# Designing an antibody Fv against an ArnR1-like winged helix protein

The target is an ArnR1-like winged helix-turn-helix domain-containing protein from the TACK group.

Target sequence, possibly one domain of the protein: MWWRLLKFKRSYYEIIYDILRFCVKPRRISGIAQHCNLNTVNAKKYLEELTRKGLIKKIDDSYITSEKGFEYLKAFEEFYRLLFA

Starting Fv, with VH and VL each numbered sequentially: VH: DVQLQESGPSLVKPSQTLSLTCSVTGDSISSNSWSWIRKFPGNRLEYMGYVKIGGGTAYNPSLKSRISITRDTSKNQYYLDLNSVTTEDTATYYCANYFSDYWGQGTLVTVSA VL: DIVLTQSPATLSVTPGNSVSLSCRASQSVSFYLHWYQQKSHESPRLLIKFAEFLASGIPSRFSGSGSGTDFTLSINSVETEDFGMYFCQQSFGPIGTFGGGTKLEIK

Predicted starting complex, target first:
């Protein structure tokens, strides 16, 4: 995404985007941590918050982006398009 | 697993309201978002709208003044009401979940005098 | 509205050969592009979601690729059960739109 091309440190909202984008397919916490460049403790904290907000669903040991999570992805993409177009 | 089934009249007169029911089994209707999609003669598909988990709706702008999608969580059903129909509304109507991995079998509704 | 243009309209193929079906969007839909199969007298069946992800229960001979405006559904080694209509659908906009379809038929 654009913020990675600019090599800025990721904000909280960019980390949420990365998690939700990766979890379009069901993913386990270890894969999420590795893909999103997070340690497992921080990945767990993000996933607990995202689950509580309804942005991600936990099913057994996997996480999948919810409908509300896709609304976040689209809103973030539009925000970035307007900012960095 | 999740199953959806459409029910309602197969013939509706012009200017009347088309009303359909989707009965859902294998999942709670309050846990997902649910769509209505129709297929016209000639294989054209149109996404009509959906009801969200929280009960809000989103409608195709071409139908916004005529369409209403509602649900009854106690019956595990959701509904389509399409007002002021014309022969152009003749189509096969499908209910489906939001991510469209479960579809009803479809019901043909003919709008004819 | 976001218009999805599918090509070709009809594709004739001998079973065992591979094919690719095209879907082009009138504006970027990012990765929010899905593929469906519909056989005569059946409901649509989700094949590929979000451009590249195989839906549950779909054989691995189906695959999807693309992003933005250009998307491809590929069927490796077509089987007789694969003949029918194929539709793309975008979910980038508030209300999705469908392509006009490609008919896959036996050559």
């Amino acid at each position: 995404m654009w913020w990675r091309l600019l090599k800025f440190k990721r904000s909280y909202y960019e980390i949420i985007y990365d998690i939700l984008r990766f979890c379009v397919k069901p993913r386990r916490i270890s894969g999420i941590a590795q893909h999103c460049n997070l340690n497992t403790v921080n990945a767990k904290k993000y996933l607990e918050e995202l689950t509580r907000k309804g942005l991600i669903k936990k099913i057994d040991d996997s996480y999948i982006t919810s409908e509300k999570g896709f609304e976040y992805l689209k809103a973030f993409e539009e925000f970035y398009r307007l900012l960095f177009a | 697993d999740v199953q959806l089934q459409e029910s309602g009249p197969s013939l509706v007169k012009p200017s009347q309201t088309l009303s359909l029911t989707c009965s859902v089994t294998g999942d709670s209707i309050s846990s997902n978002s649910w769509s209505w999609i129709r297929k016209f003669p000639g294989n054209r598909l149109e996404y009509m709208g959906y009801v969200k988990i929280g009960g809000g709706t989103a409608y195709n702008p071409s139908l916004k003044s005529r369409i209403s999608i509602t649900r009854d969580t106690s019956k595990n059903q959701y509904y389509l009401d399409l007002n002021s129909v014309t022969t152009e509304d003749t189509a096969t109507y499908y209910c489906a979940n939001y991510f469209s991995d479960y579809w009803g079998q479809g019901t043909l509704v003919t709008v004819s005098a | 509205d976001i218009v999805l243009t599918q090509s070709p309209a009809t594709l004739s193929v001998t079973p065992g050969n591979s094919v690719s079906l095209s879907c082009r969007a009138s504006q970027s839909v990012s990765f929010y592009l899905h593929w469906y199969q519909q056989k005569s007298h059946e409901s649509p069946r989700l094949l590929i979601k979000f451009a590249e992800f195989l839906a549950s229960g779909i054989p691995s001979r189906f695959s999807g690729s693309g992003s933005g405006t250009d998307f491809t559904l590929s069927i490796n080694s077509v089987e007789t059960e694969d003949f029918g209509m194929y539709f793309c659908q975008q979910s980038f906009g508030p209300i999705g739109t469908f392509g006009g379809g490609t008919k896959l038929e036996i050559k």

All structures and effects on binding described here are computed predictions rather than measurements.

## Variant 1

Under VL F31->T and VL F53->L, predicted binding to the target is far worse. In the parent sequence, F31 in CDR-L1 rests against target R21 and V24, and F53 in CDR-L2 against target V24 and K25. The variant has no reliable modelled pose. Losing both rings around V24 may remove too much nonpolar contact, although their separate contributions are unknown.

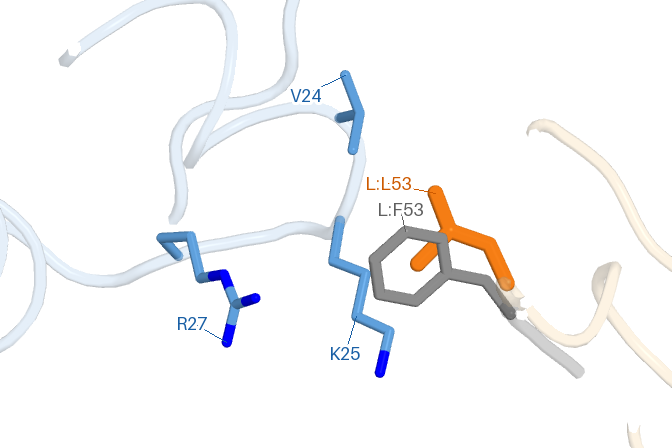
VL F53->L near target V24, K25 and R27, with the old side chain gray, the new one orange and target residues blue. In every panel, a dashed line is a polar contact in that particular model; the text counts only contacts that most of the models share.

## Variant 2

Modelling suggests that, upon VH S33->M and VH Y98->F, the binder loses much of its affinity. S33 in CDR-H1 hydrogen-bonds to target E67, while Y98 in CDR-H3 packs against it. Both substitutions remove a hydroxyl near this carboxylate, and methionine adds bulk. Either could be disruptive, but no dependable pose emerges to show how.

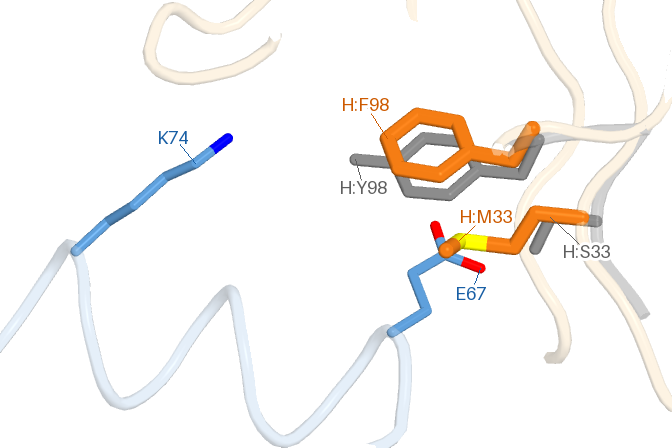
VH S33->M and VH Y98->F laid onto the parent's pose, with target E67 and K74.

## Variant 3

Relative to the parent sequence, VH S100->L and VL F92->W strengthen the predicted association. Position 100 in CDR-H3 makes no lasting target contact with either side chain. In CDR-L3, F92 only grazes target K74, whereas W92 packs against target K74 and E77 and forms a backbone hydrogen bond to K74.

The broad indole plausibly covers more of these long side chains, though L100 could contribute indirectly. Both substitutions enter the parent sequence.

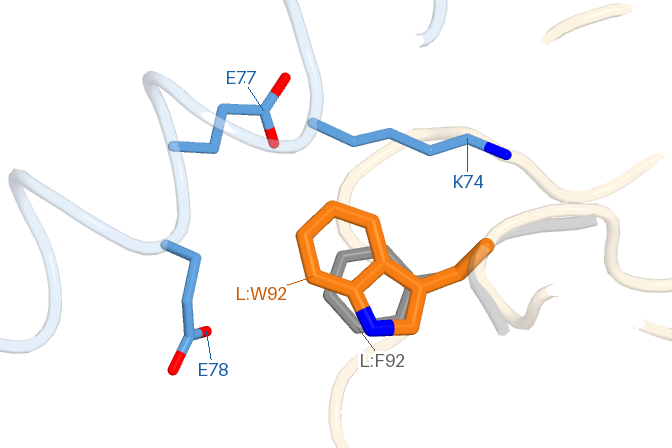
VL F92->W beside target K74, E77 and E78.

## Variant 4

Carrying VH Y98->H and VL S91->T, the Fv is probably a weaker binder than the parent. H98 still lies against target E67, and T91 in CDR-L3 keeps the backbone hydrogen bond to target K74. Elsewhere, VL Y32 loses its hydrogen bond to target E77. The substituted positions retain their contacts, so the cause is unclear and neither change is kept.

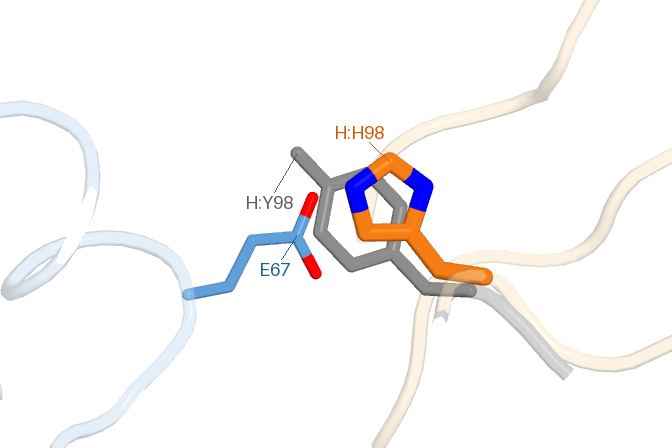
VH Y98->H beside target E67.

## Variant 5

With VH Y98->K and VL F50->W, computed binding is worse. Lysine might seem a natural partner for target E67, but K98 hardly reaches it and forms no salt bridge. W50 in CDR-L2 packs against target V24 and F70, as phenylalanine does. Lost packing at VH 98 is a plausible cause, although the larger ring may also fit less well.

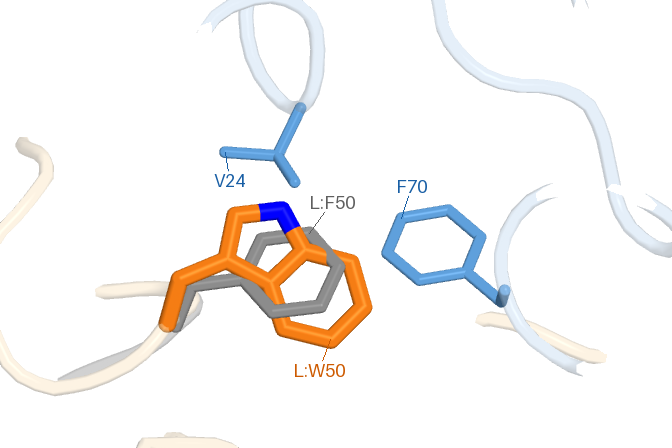
VL F50->W with target V24 and F70.

## Variant 6

Upon VH N32->S and VL W92->F, the modelled affinity stays about the same. The marginal contact of VH 32, in CDR-H1, shifts from target K57 to target E67. F92 gives up tryptophan's packing and backbone hydrogen bond and merely brushes target K74, while VL Y32 gains packing against target E77.

That gain may compensate, or W92 may matter less than variant 3 suggests. The parent sequence keeps N32 and W92.

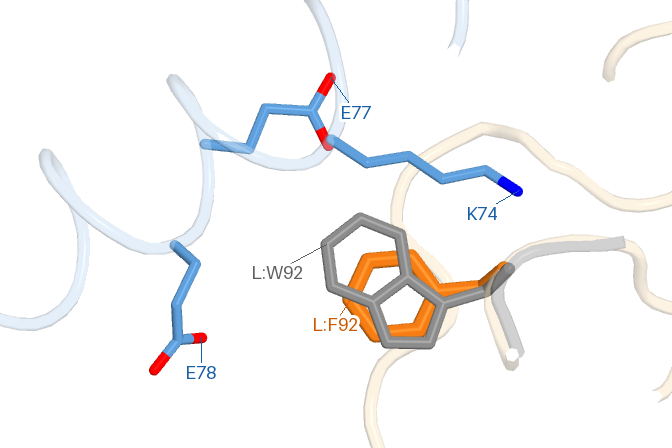
VL W92->F beside target K74, E77 and E78.

## Variant 7

Compared with the parent sequence, VL F31->D and VL F50->L weaken the predicted association. D31 trades ring packing on target R21 and V24 for a salt bridge with R21, but also brings negative charge close to target E77. L50 still contacts target V24 and F70, and VL Y32 gains packing against E77. An exposed salt bridge may not repay the combined cost of repulsion and lost aromatic surface.

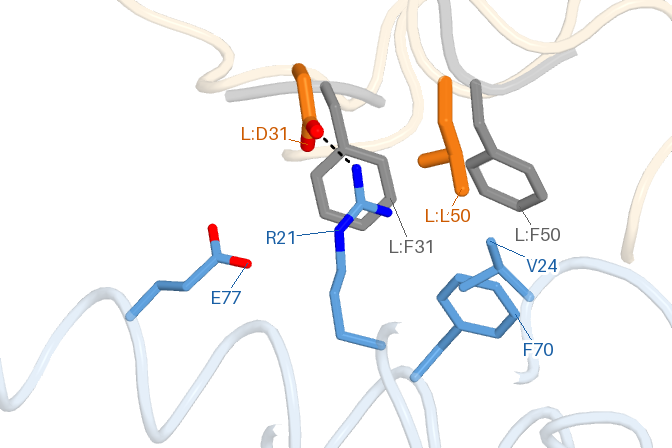
VL F31->D and VL F50->L among target R21, V24, F70 and E77.

## Variant 8

Carrying VH Y98->S and VL S30->I, the Fv is expected to bind far more weakly than the parent. S98 hydrogen-bonds to target E67 in place of packing against it. I30 in CDR-L1 makes the opposite trade, replacing a hydrogen bond to target E77 with packing. VL Y32 also gains contact with E77 but loses target F70. Each glutamate still has a partner, which suggests that the kind of contact matters.

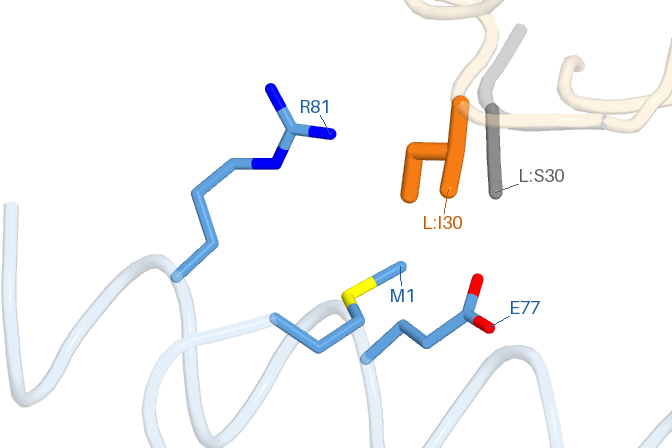
VL S30->I with target M1, E77 and R81.

## Variant 9

Under VL F31->L and VL Y32->R, predicted binding is much worse, and the complex cannot be modelled with confidence. The parent's F31 covers target R21 and V24, while Y32 packs against target F70 and K74 and hydrogen-bonds to target E77. Arginine could in principle pair with E77, but would place positive charge near K74. Removing adjacent rings probably undermines this stretch of CDR-L1.

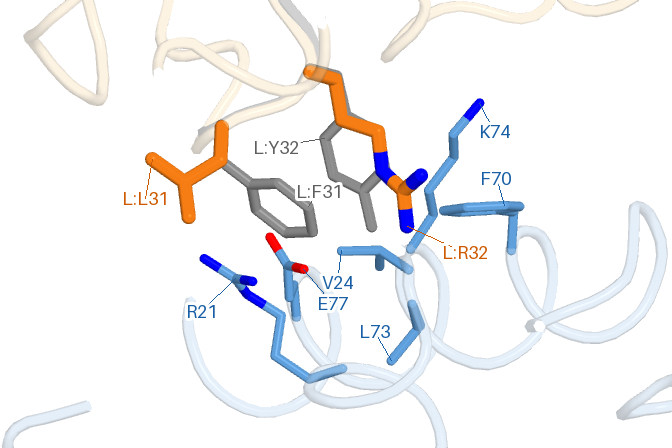
VL Y32->R and VL F31->L laid onto the parent's pose, with target R21, V24, F70, K74 and E77.

## Variant 10

Modelling indicates that the binder gains affinity upon VH N32->Q and VL Y32->F. The faint contact of VH 32 moves from target K57 to target E67. VL F32 preserves the packing against target F70 and K74 but cannot hydrogen-bond to target E77.

That bond is therefore dispensable here, perhaps because it barely offsets the cost of taking a hydroxyl out of water. The gain cannot be assigned to either substitution, and both join the parent sequence.

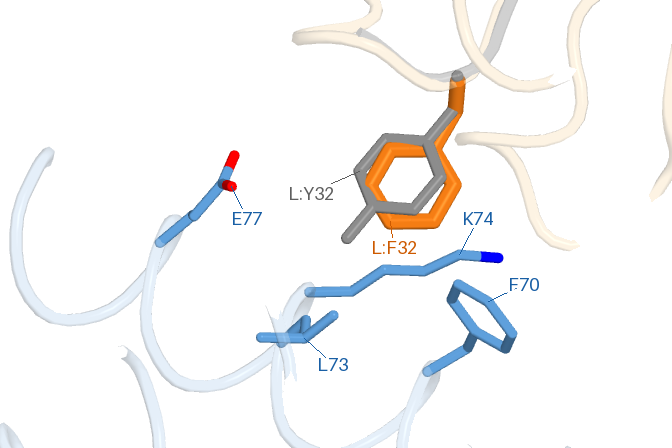
VL Y32->F among target F70, L73, K74 and E77.

## Variant 11

Relative to the parent sequence, VH D101->E and VL F53->I strengthen the computed association. Position 101 in CDR-H3 has no persistent target contact before or after. I53 packs against target V24 and K25, just as phenylalanine does, so an aliphatic side chain can serve here. The contacts do not explain the improvement. Both substitutions are carried forward.

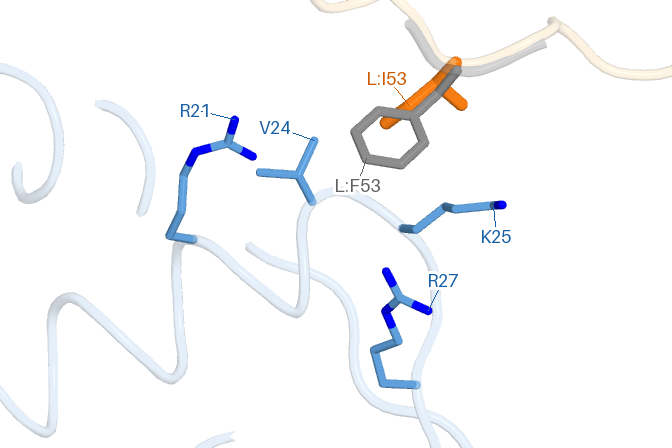
VL F53->I near target R21, V24, K25 and R27.

## Variant 12

Carrying VH W34->R and VH G54->D, the Fv probably binds much as the parent does. Neither position 34 in CDR-H1 nor position 54 in CDR-H2 engages the target steadily in either form, which may explain why such drastic changes pass unnoticed. This says little about their effects on folding, and neither is adopted.

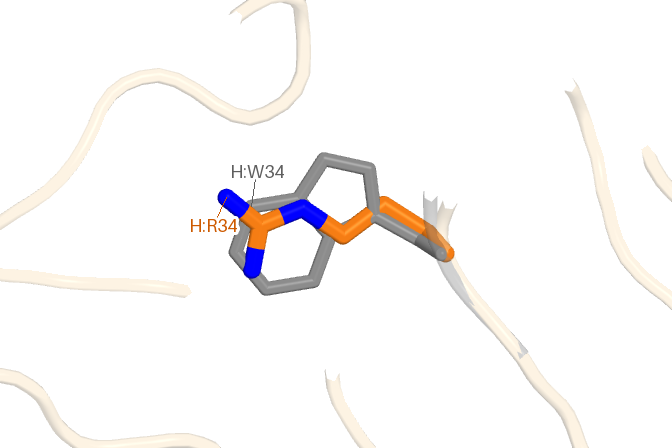
VH W34->R, with no target residue close enough to draw.

## Variant 13

With VL S30->A and VL F50->Y, predicted binding is worse. A30 touches target E77 but lacks the hydroxyl that hydrogen-bonds to it. Y50 keeps contact with target F70 but loses target V24, and VL F31 loses V24 as well. The added hydroxyl may disturb this nonpolar cluster, although the missing serine bond could equally contribute.

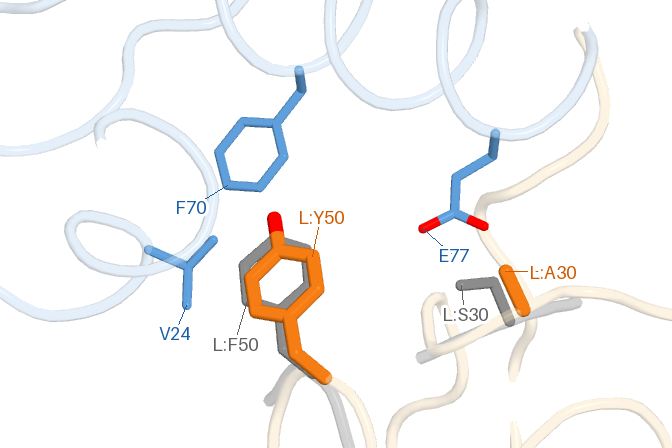
VL F50->Y and VL S30->A with target V24, F70 and E77.

## Variant 14

Upon VH G54->D and VH A58->V, the binder retains roughly its modelled affinity. Both CDR-H2 positions lack stable target contacts before and after substitution. Together with variant 12, this suggests that aspartate at VH 54 is tolerated without being useful. The parent sequence is unchanged.

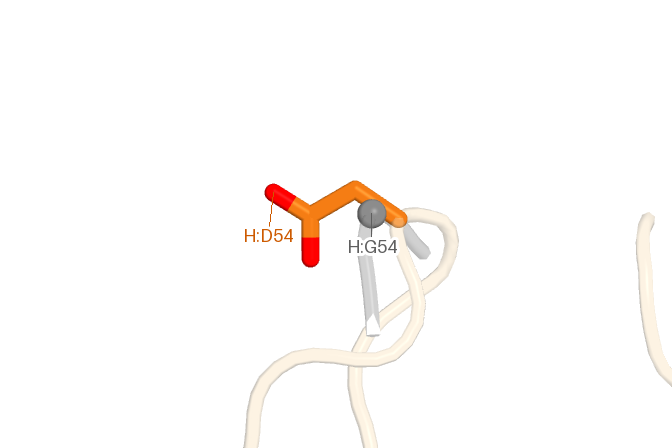
VH G54->D, with no target residue near enough to show.

## Variant 15

Compared with the parent sequence, VH S33->T and VL F32->Y weaken the predicted association. T33 keeps serine's backbone and side-chain hydrogen bonds to target E67. Y32 still packs against target F70 and K74 and restores the hydrogen bond to target E77.

The extra bond thus accompanies a poorer result. This agrees with variant 10 in favoring phenylalanine, though threonine's added methyl group could also be responsible.

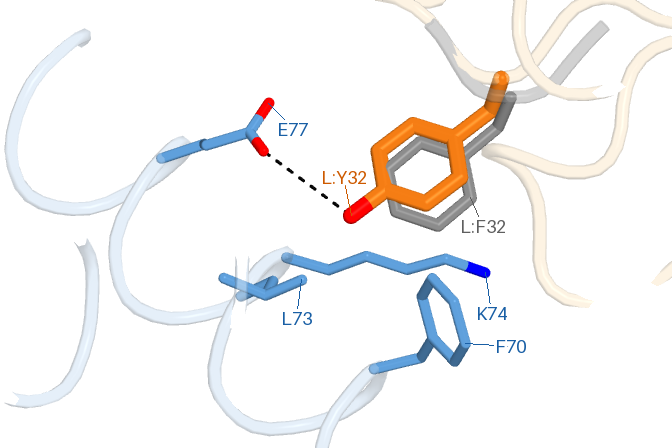
VL F32->Y among target F70, L73, K74 and E77.

## Variant 16

Carrying VH F99->Q and VL W92->F, the Fv is likely a far weaker binder than the parent. F99 in CDR-H3 packs against target E67 and F70, whereas Q99 only skims F70. F92 retains packing on target K74 but loses the backbone hydrogen bond and the contact with target E77. VL I53 also slips off target V24.

Because W92->F is tolerated in variant 6, the loss of F99 is the likelier cause, although the sequence backgrounds differ.

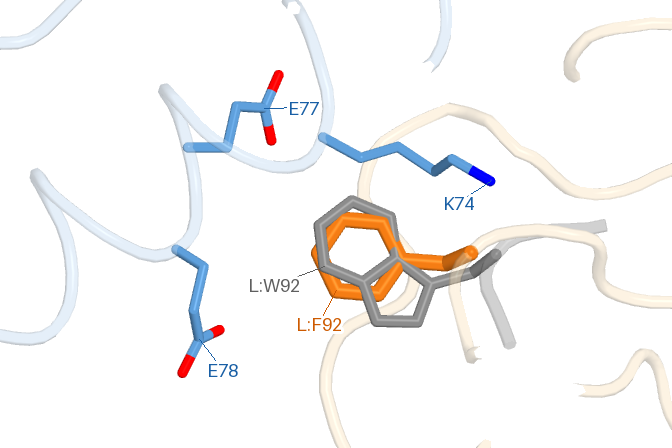
VL W92->F beside target K74, E77 and E78.

## Variant 17

Under VH Q32->L and VL F31->S, predicted binding is far worse, and no trustworthy pose is found. Q32 has only a glancing contact with target E67, whereas F31 packs against target R21 and V24. Serine is too small to replace that ring. Since every variant that replaces VL F31 fares worse, this position is the stronger suspect.

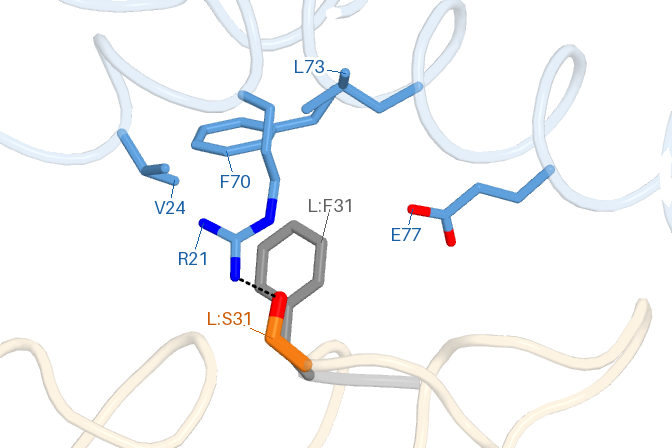
VL F31->S with target R21, V24, F70, L73 and E77.

## What the target wants from a binder

The best design is variant 11, which carries VH N32->Q, S100->L and D101->E with VL Y32->F, F53->I and F92->W. It is predicted to bind far better than the starting Fv, with a confidently modelled interface.

Final sequence: VH: DVQLQESGPSLVKPSQTLSLTCSVTGDSISSQSWSWIRKFPGNRLEYMGYVKIGGGTAYNPSLKSRISITRDTSKNQYYLDLNSVTTEDTATYYCANYFLEYWGQGTLVTVSA VL: DIVLTQSPATLSVTPGNSVSLSCRASQSVSFFLHWYQQKSHESPRLLIKFAEILASGIPSRFSGSGSGTDFTLSINSVETEDFGMYFCQQSWGPIGTFGGGTKLEIK

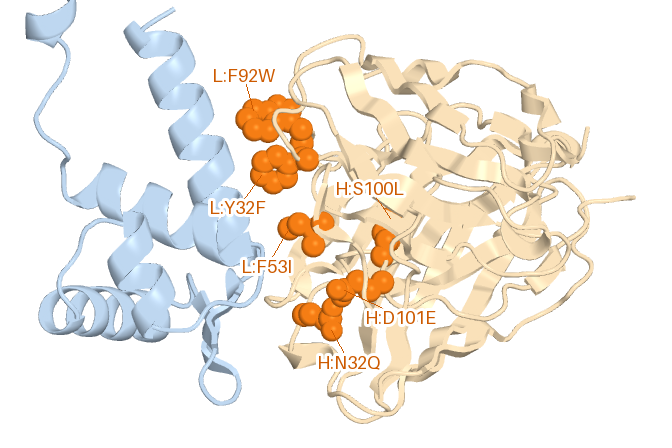
The final complex, with the target pale blue, the binder pale orange and side chains that differ from the start as orange spheres.

The predictions favor nonpolar cover over a largely helical surface of the target. Phenylalanines at VL 31, 32 and 50 and VH 99 cover target V24 and F70 and the neighboring side chains of target R21, E67 and K74. Isoleucine suffices at VL 53, against target V24 and K25. Tryptophan at VL 92 spans target K74 and E77, although its advantage over phenylalanine is uncertain.

Small hydroxyl side chains appear to suit the glutamates, with VH S33 bonding to target E67 and VL S30 to target E77. VH Y98 and I53 also pack against E67, and VL S91 forms a backbone hydrogen bond to target K74.

The predictions disfavor replacing VL F31, VL F50, VH Y98 or VH F99, removing the hydroxyl at VL 30, and introducing charged residues in place of the interface rings. Because substitutions come in pairs, these preferences remain inferences. Overall, they favor preserving packing over adding a hydrogen bond or salt bridge at its expense.